The target is glutaredoxin-8 from Saccharomycodaceae: MSSKLDIARDLVSKNKFFQLTAAWCPDCVYTYRIYDKFGIKSKFAFFDVADLDRRSREYQEYRDAFTKVAGGVTNLPTVFVNGKFWATEAEFLKWEKNGTLEQEFKKVGLL

The starting design is a 79-residue minibinder: QNRFLDMLEAYAEESSPRMRRRIRLVRRLARRAGVRDDARSIRRFAREFVRRYRREFPGEFGSYEIEVLYRMILAYLEQ

Computed backbone of the complex, before any changes:
Amino acid sequence: MSSKLDIARDLVSKNKFFQLTAAWCPDCVYTYRIYDKFGIKSKFAFFDVADLDRRSREYQEYRDAFTKVAGGVTNLPTVFVNGKFWATEAEFLKWEKNGTLEQEFKKVGLL
Amino acid sequence: QNRFLDMLEAYAEESSPRMRRRIRLVRRLARRAGVRDDARSIRRFAREFVRRYRREFPGEFGSYEIEVLYRMILAYLEQ
């Protein structure tokens, strides 16, 4: 089986820290700033959908595939840890606001 | 007819609700400024967004939003 869903499942499962991302996406750029602050960006594998033509069937197939792997989450960034959906920018915003970014990163082994 | 403005709307549609609203504000500013779909016009708009236009919507653009939206505008030029 070589569907986009199989590819997405493989990418998410083989990388302890994985992010579906887009170079144009401001919410994704927010997460890069956070990762740089904590020195953890190199721990992530990224799949950048900006490399795909947004009008293509391939783009939509990958977006749908990662949404299924995430259990219905359509937000970019979609962040996975240990093969499971973990967070979007919404969680990072909350954790930054309440000062718990370091605690949450420690929980999953990013720090 | 203006591909830059159309792309900003496409980015907004695929962003979180919070960021979508802000991208649409950027699009509104670009339209009012008469931004053309060429590199010189768009770079000038990006600079003026950082320097001036963001102030038209107080409370909407903190330093973080300014940075990421500036980068989004420039990312269009590299596509």

The target site pairs a nonpolar patch (Trp24, Pro26, Val29) with acidic Asp27, aromatic Tyr59 and basic Arg54, Arg55 and Arg63. The binder meets it with helices 1, 2 and 4 and a loop. All structures and binding outcomes here are computed predictions, not measurements. Each round makes substitutions in the template, the best binder so far.

## Round 1: Ala75Ile

Problem: Does Ala75Ile make the binder less effective at binding?

Solution: Yes, it is predicted to be less effective. Ala75, in helix 4, rests against target Trp24. With isoleucine, no reliable binding pose emerges, perhaps because the branched side chain lacks room. Alanine stays.

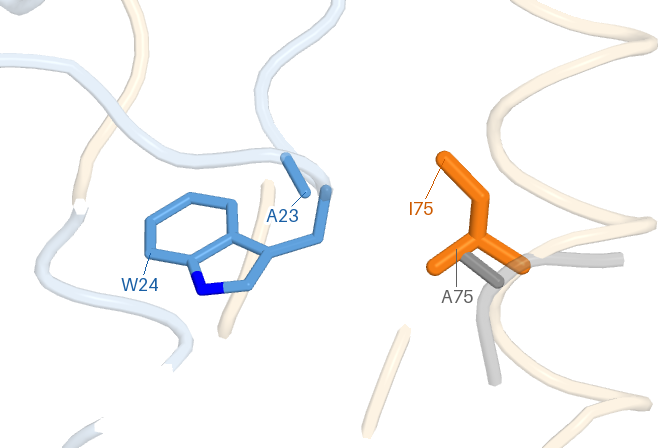
Ala75Ile, with the old side chain gray, the new one orange, and target Ala23 and Trp24 blue. These views use one predicted model apiece and draw its polar contacts as dashes; the text goes by what most predictions agree on, which may be fewer bonds.

## Round 2: Arg18Lys

Problem: Does the Arg18Lys variant retain less affinity than the template?

Solution: Yes, its predicted affinity is lower. Arg18, in helix 2, only grazes target Asp27 and Leu93. Lysine keeps the charge, yet the binder's placement becomes uncertain, which these faint contacts do not explain. The template stands.

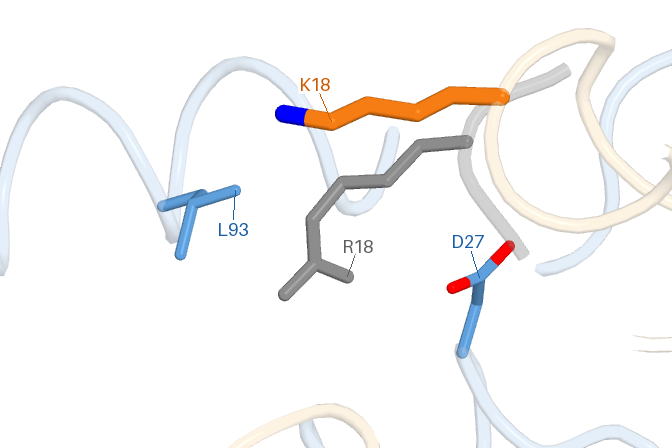
Arg18Lys beside target Asp27 and Leu93.

## Round 3: Val68Ala

Problem: With Val68Ala, does the binder become less sticky toward the target?

Solution: No, it is predicted to become stickier. Both side chains pack from helix 4 against target Pro26 and Val29, and the smaller may let the helix settle more comfortably. Ala68 joins the template.

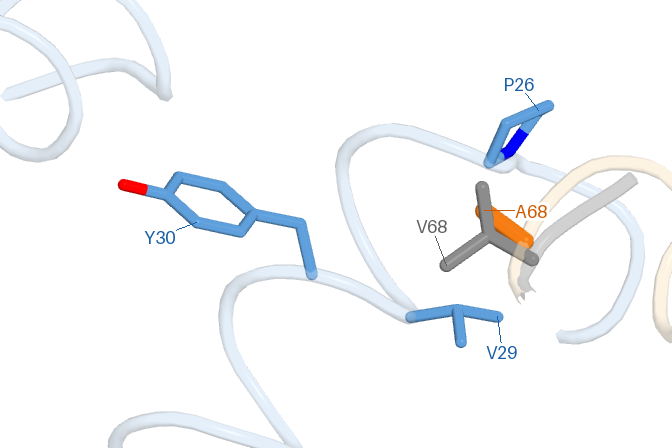
Val68Ala with target Pro26, Val29 and Tyr30.

## Round 4: Tyr11Val

Problem: Does the Tyr11Val variant bind more tightly or more loosely than the template?

Solution: Far more loosely, by prediction. Tyr11, in helix 1, lies against target Trp24. Valine probably cannot replace the ring's reach and broad surface, and no convincing complex forms. Tyrosine stays.

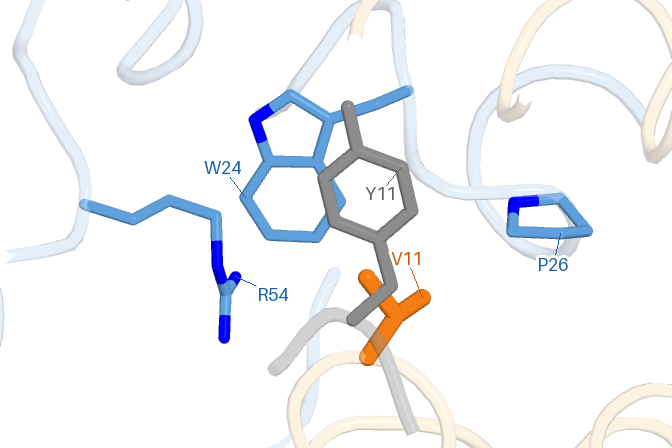
Tyr11Val near target Trp24, Pro26 and Arg54.

## Round 5: Glu14Gln

Problem: Is Glu14Gln positive, negative or null for affinity?

Solution: Strongly negative, as computed. Glu14, in helix 1, forms salt bridges with target Arg54 and Arg63, packs against target Trp24 and Tyr59, and hydrogen-bonds to the latter. Similarly sized but neutral, glutamine yields no dependable pose, suggesting that the charge matters. Glutamate stays.

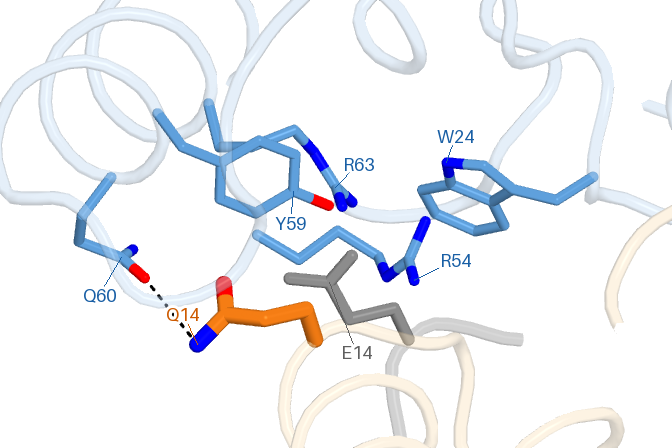
Glu14Gln among target Trp24, Arg54, Tyr59 and Arg63.

## Round 6: Met7Glu and Ala10Tyr

Problem: Do Met7Glu and Ala10Tyr together make the binder less effective?

Solution: No, it is predicted to bind far more effectively. Both helix 1 positions keep touching target Arg54. Glu7 adds salt bridges to target Arg54 and Arg55, while Tyr10 reaches target Trp24 and hydrogen-bonds to target Tyr59, which loses contact with binder Glu14. Charge pairing and aromatic packing may both help, though their shares are unresolved. Both substitutions carry forward.

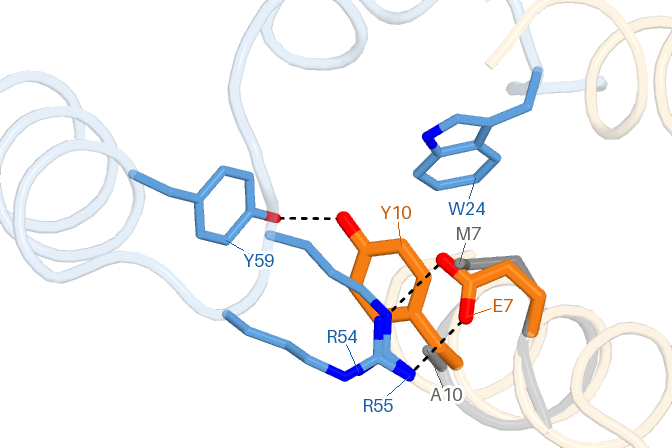
Met7Glu and Ala10Tyr with target Trp24, Arg54, Arg55 and Tyr59.

## Round 7: Met19Tyr

Problem: Does the Met19Tyr variant retain less affinity than the template?

Solution: No, it is expected to hold more. Met19, in helix 2, contacts target Pro26, while tyrosine covers both target Pro26 and Asp27. Aromatic rings stack well on proline, which may outweigh binder Met72 losing contact with that same proline. Tyr19 is adopted.

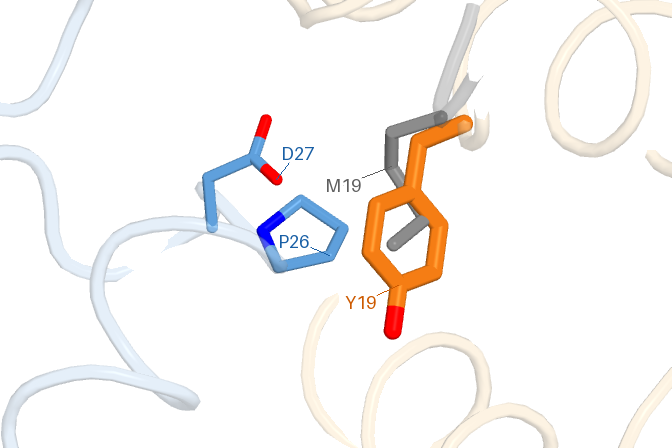
Met19Tyr beside target Pro26 and Asp27.

## Round 8: Tyr10Asp

Problem: With Tyr10Asp, does the binder become less sticky?

Solution: Yes, far less sticky in the prediction. Aspartate still touches target Arg54 and gains a salt bridge to target Arg55, but gives up target Trp24 and Tyr59. Although binder Glu14 recovers its contacts with target Tyr59, the exchange apparently cannot repay the lost ring. Tyr10 stays.

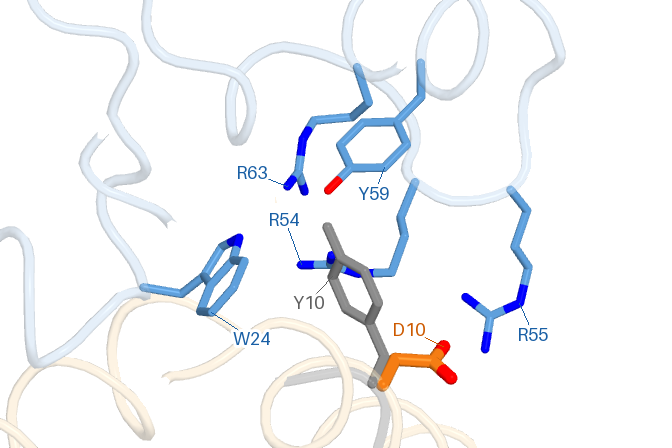
Tyr10Asp among target Trp24, Arg54, Arg55 and Tyr59.

## Round 9: Arg18Tyr and Ser63Glu

Problem: With Arg18Tyr and Ser63Glu, is binding tighter or looser?

Solution: Tighter, as modelled. In this template, Arg18 forms a salt bridge with target Asp27 and leans on target Leu93, whereas Tyr18 makes no lasting contact. Neither does position 63, in helix 4, before or after. Binder Ala75 gains contact with target Ala23, but the contacts do not clearly explain the improvement. Both substitutions are kept.

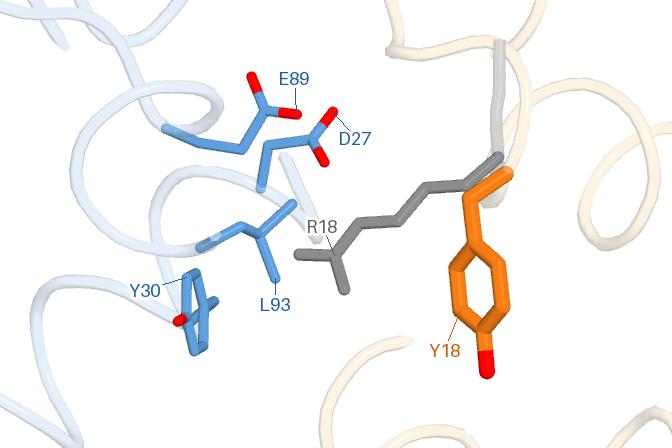
Arg18Tyr with target Asp27, Tyr30, Glu89 and Leu93.

## Round 10: Tyr64Ser

Problem: Is Tyr64Ser positive, negative or null for affinity?

Solution: Most likely null, by prediction. Tyr64, in helix 4, packs against target Arg33, which serine merely brushes. That packing seems to contribute little. The template keeps tyrosine.

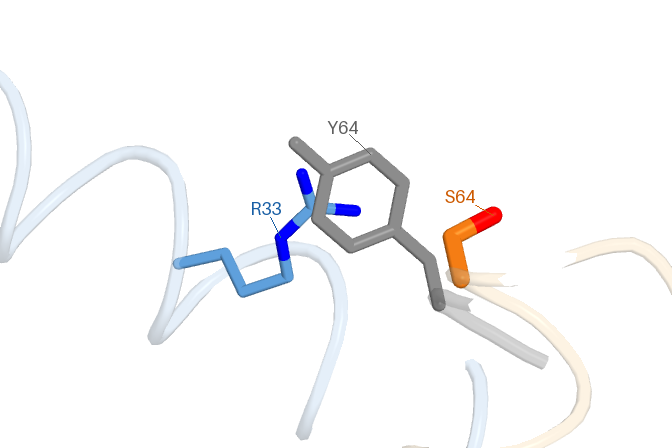
Tyr64Ser beside target Arg33.

## Round 11: Ala68Leu

Problem: Does Ala68Leu make the binder less effective?

Solution: Yes, predicted binding is far weaker. Leucine still meets target Pro26 and Val29. Binder Tyr64 gains contact with target Tyr30 and binder Glu67 with target Arg33, but binder Arg71 approaches that arginine's like charge. Bulk probably shifts helix 4, consistent with alanine also beating valine. Ala68 stays.

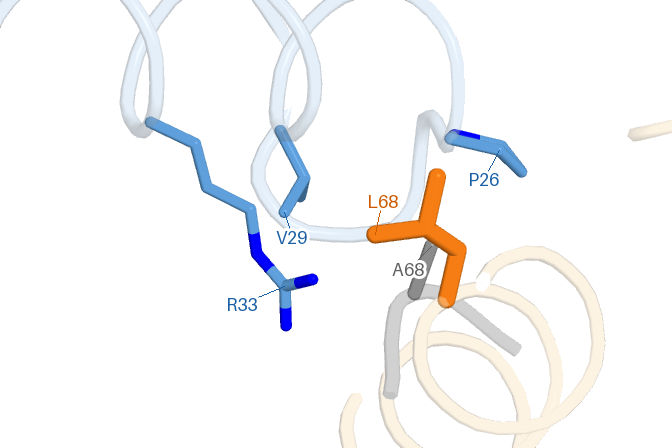
Ala68Leu with target Pro26, Val29 and Arg33.

## Round 12: Leu69Phe

Problem: Does the Leu69Phe variant retain less affinity than the template?

Solution: Yes, far less, as computed. Leu69, in helix 4, scarcely reaches target Pro26. Phenylalanine packs against it, and binder Tyr19 picks up contact with target Asp27. These gains do not explain the loss, though the ring might crowd the binder's own helices. Leucine stays.

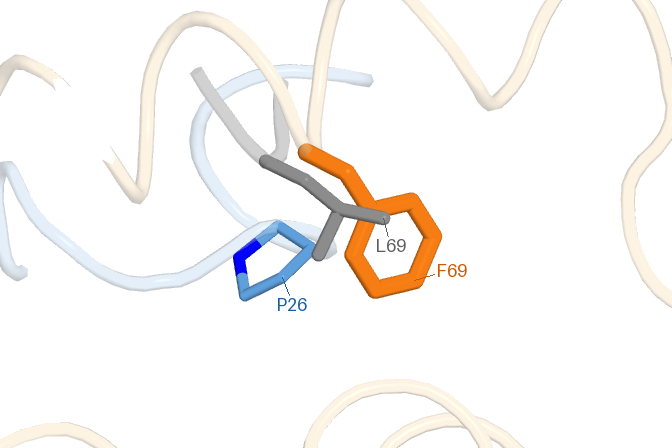
Leu69Phe beside target Pro26.

## Round 13: Glu67Gln and Met72Ser

Problem: With Glu67Gln and Met72Ser, does the binder become less sticky?

Solution: Yes, it is predicted to be far less sticky, with no trustworthy pose. In helix 4, Glu67 has no regular target partner, while Met72 lies against target Trp24. Losing methionine's nonpolar reach is a plausible cause, but neither substitution is tested alone. Both are dropped.

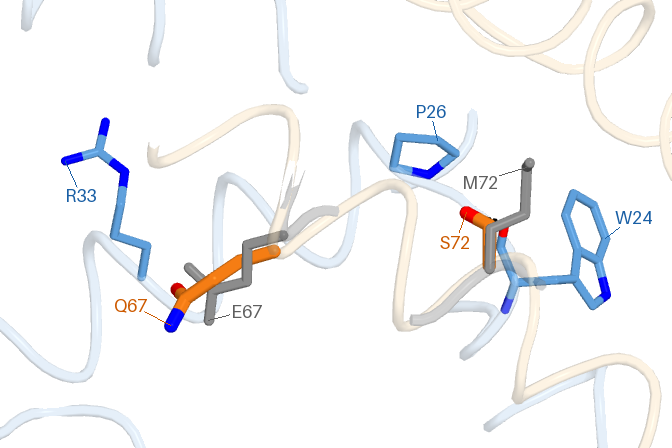
Glu67Gln and Met72Ser with target Trp24, Pro26 and Arg33.

## Round 14: Arg3Gln

Problem: Does the Arg3Gln variant bind more tightly or more loosely?

Solution: Neither; it is expected to bind about as well. Arg3, in helix 1, sits near the like charge of target Arg55, which neutral glutamine only skims. Any repulsion seems minor. The template is unchanged.

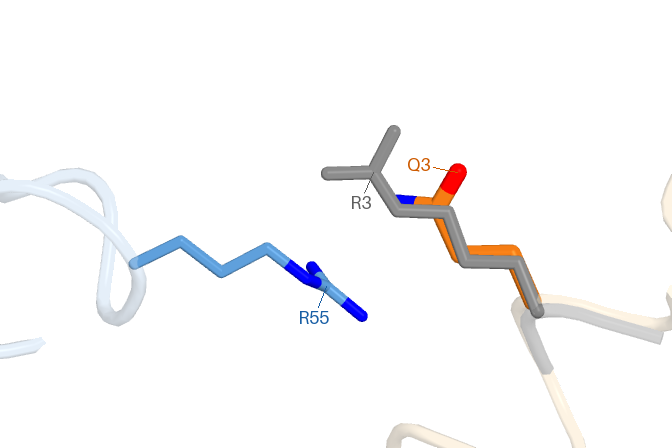
Arg3Gln beside target Arg55.

## Round 15: Glu7Leu and Ser16Pro

Problem: Are Glu7Leu and Ser16Pro together positive, negative or null for affinity?

Solution: Strongly negative in the prediction, with no settled placement. Leucine cannot form Glu7's salt bridges to target Arg54 and Arg55. In the binder's loop, Ser16 hydrogen-bonds to target Asp27 through side chain and backbone, and proline lacks both a hydroxyl and a backbone NH. Either loss could matter, and neither substitution is kept.

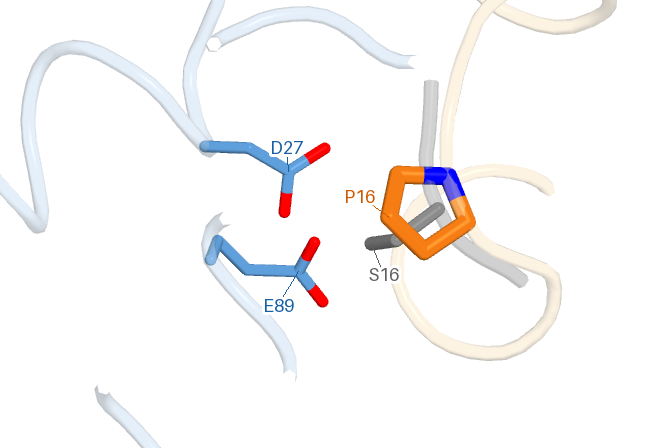
Ser16Pro laid onto the earlier design's pose, with target Asp27 and Glu89.

## Round 16: Tyr10Arg and Gln79Lys

Problem: Do Tyr10Arg and Gln79Lys make the binder less effective?

Solution: Yes, modelled binding is far weaker. Arg10 loses the ring's contacts with target Trp24 and Tyr59 and hardly touches target Arg54, which may repel it. At the binder's tail, Lys79 loses glutamine's faint contacts with target Trp24 and Ala50. Position 10 seems the likelier cause, though it is not isolated here. Both are dropped.

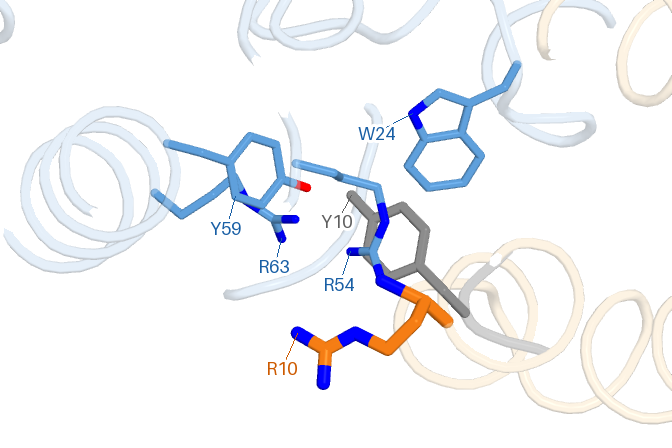
Tyr10Arg among target Trp24, Arg54, Tyr59 and Arg63.

## Round 17: Glu7Leu

Problem: With Glu7Leu alone, does the binder retain less affinity than the template?

Solution: Yes, predicted affinity is far lower. Leucine removes the charge that pairs with target Arg54 and Arg55, and no reliable pose remains. Neutral methionine does allow a pose in earlier templates, so shape or context may also matter. This substitution could account for round 15 by itself, leaving proline's effect unknown. Glu7 stays.

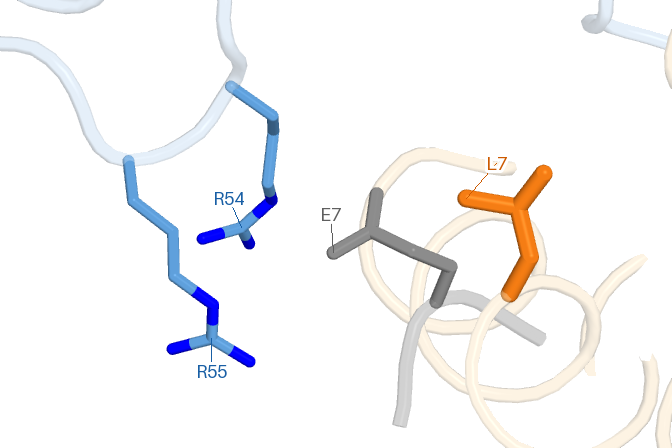
Glu7Leu beside target Arg54 and Arg55.

## The resulting design

The best design comes from round 9 and is predicted to bind far better than the start. It carries Met7Glu, Ala10Tyr, Arg18Tyr, Met19Tyr, Ser63Glu and Val68Ala.

Its sequence is: QNRFLDELEYYAEESSPYYRRRIRLVRRLARRAGVRDDARSIRRFAREFVRRYRREFPGEFGEYEIEALYRMILAYLEQ

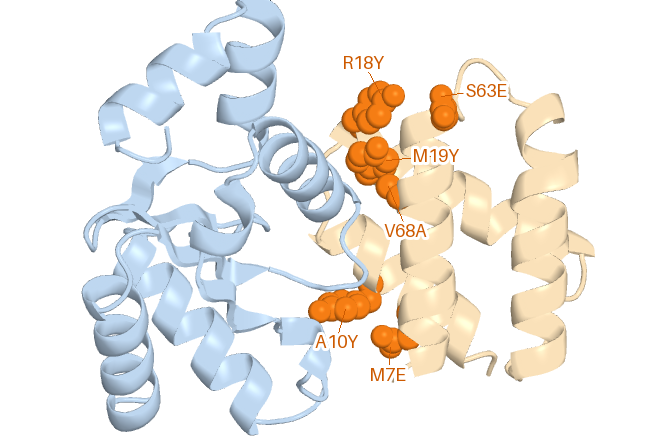
The final complex, with the target pale blue, the binder pale orange and side chains that differ from the start as orange spheres.

## What this target wants

The predictions favor aromatic and nonpolar side chains around target Trp24, supplied by binder Tyr10, Tyr11 and probably Met72. Beside them, they favor acids: binder Glu7 for target Arg54 and Arg55, and binder Glu14 for target Arg63. Target Pro26 suits binder Tyr19 and a small Ala68, with binder Ile23 alongside. Binder Ser16 hydrogen-bonds to target Asp27, though its separate worth is untested.

They disfavor extra bulk at binder positions 68, 69 and 75, removing the rings at 10 and 11, and neutralizing the acids at 7 and 14. Binder positions 3 and 64 tolerate the substitutions tried. Added contacts alone are a poor guide: a new salt bridge or more packing can accompany much weaker predicted binding.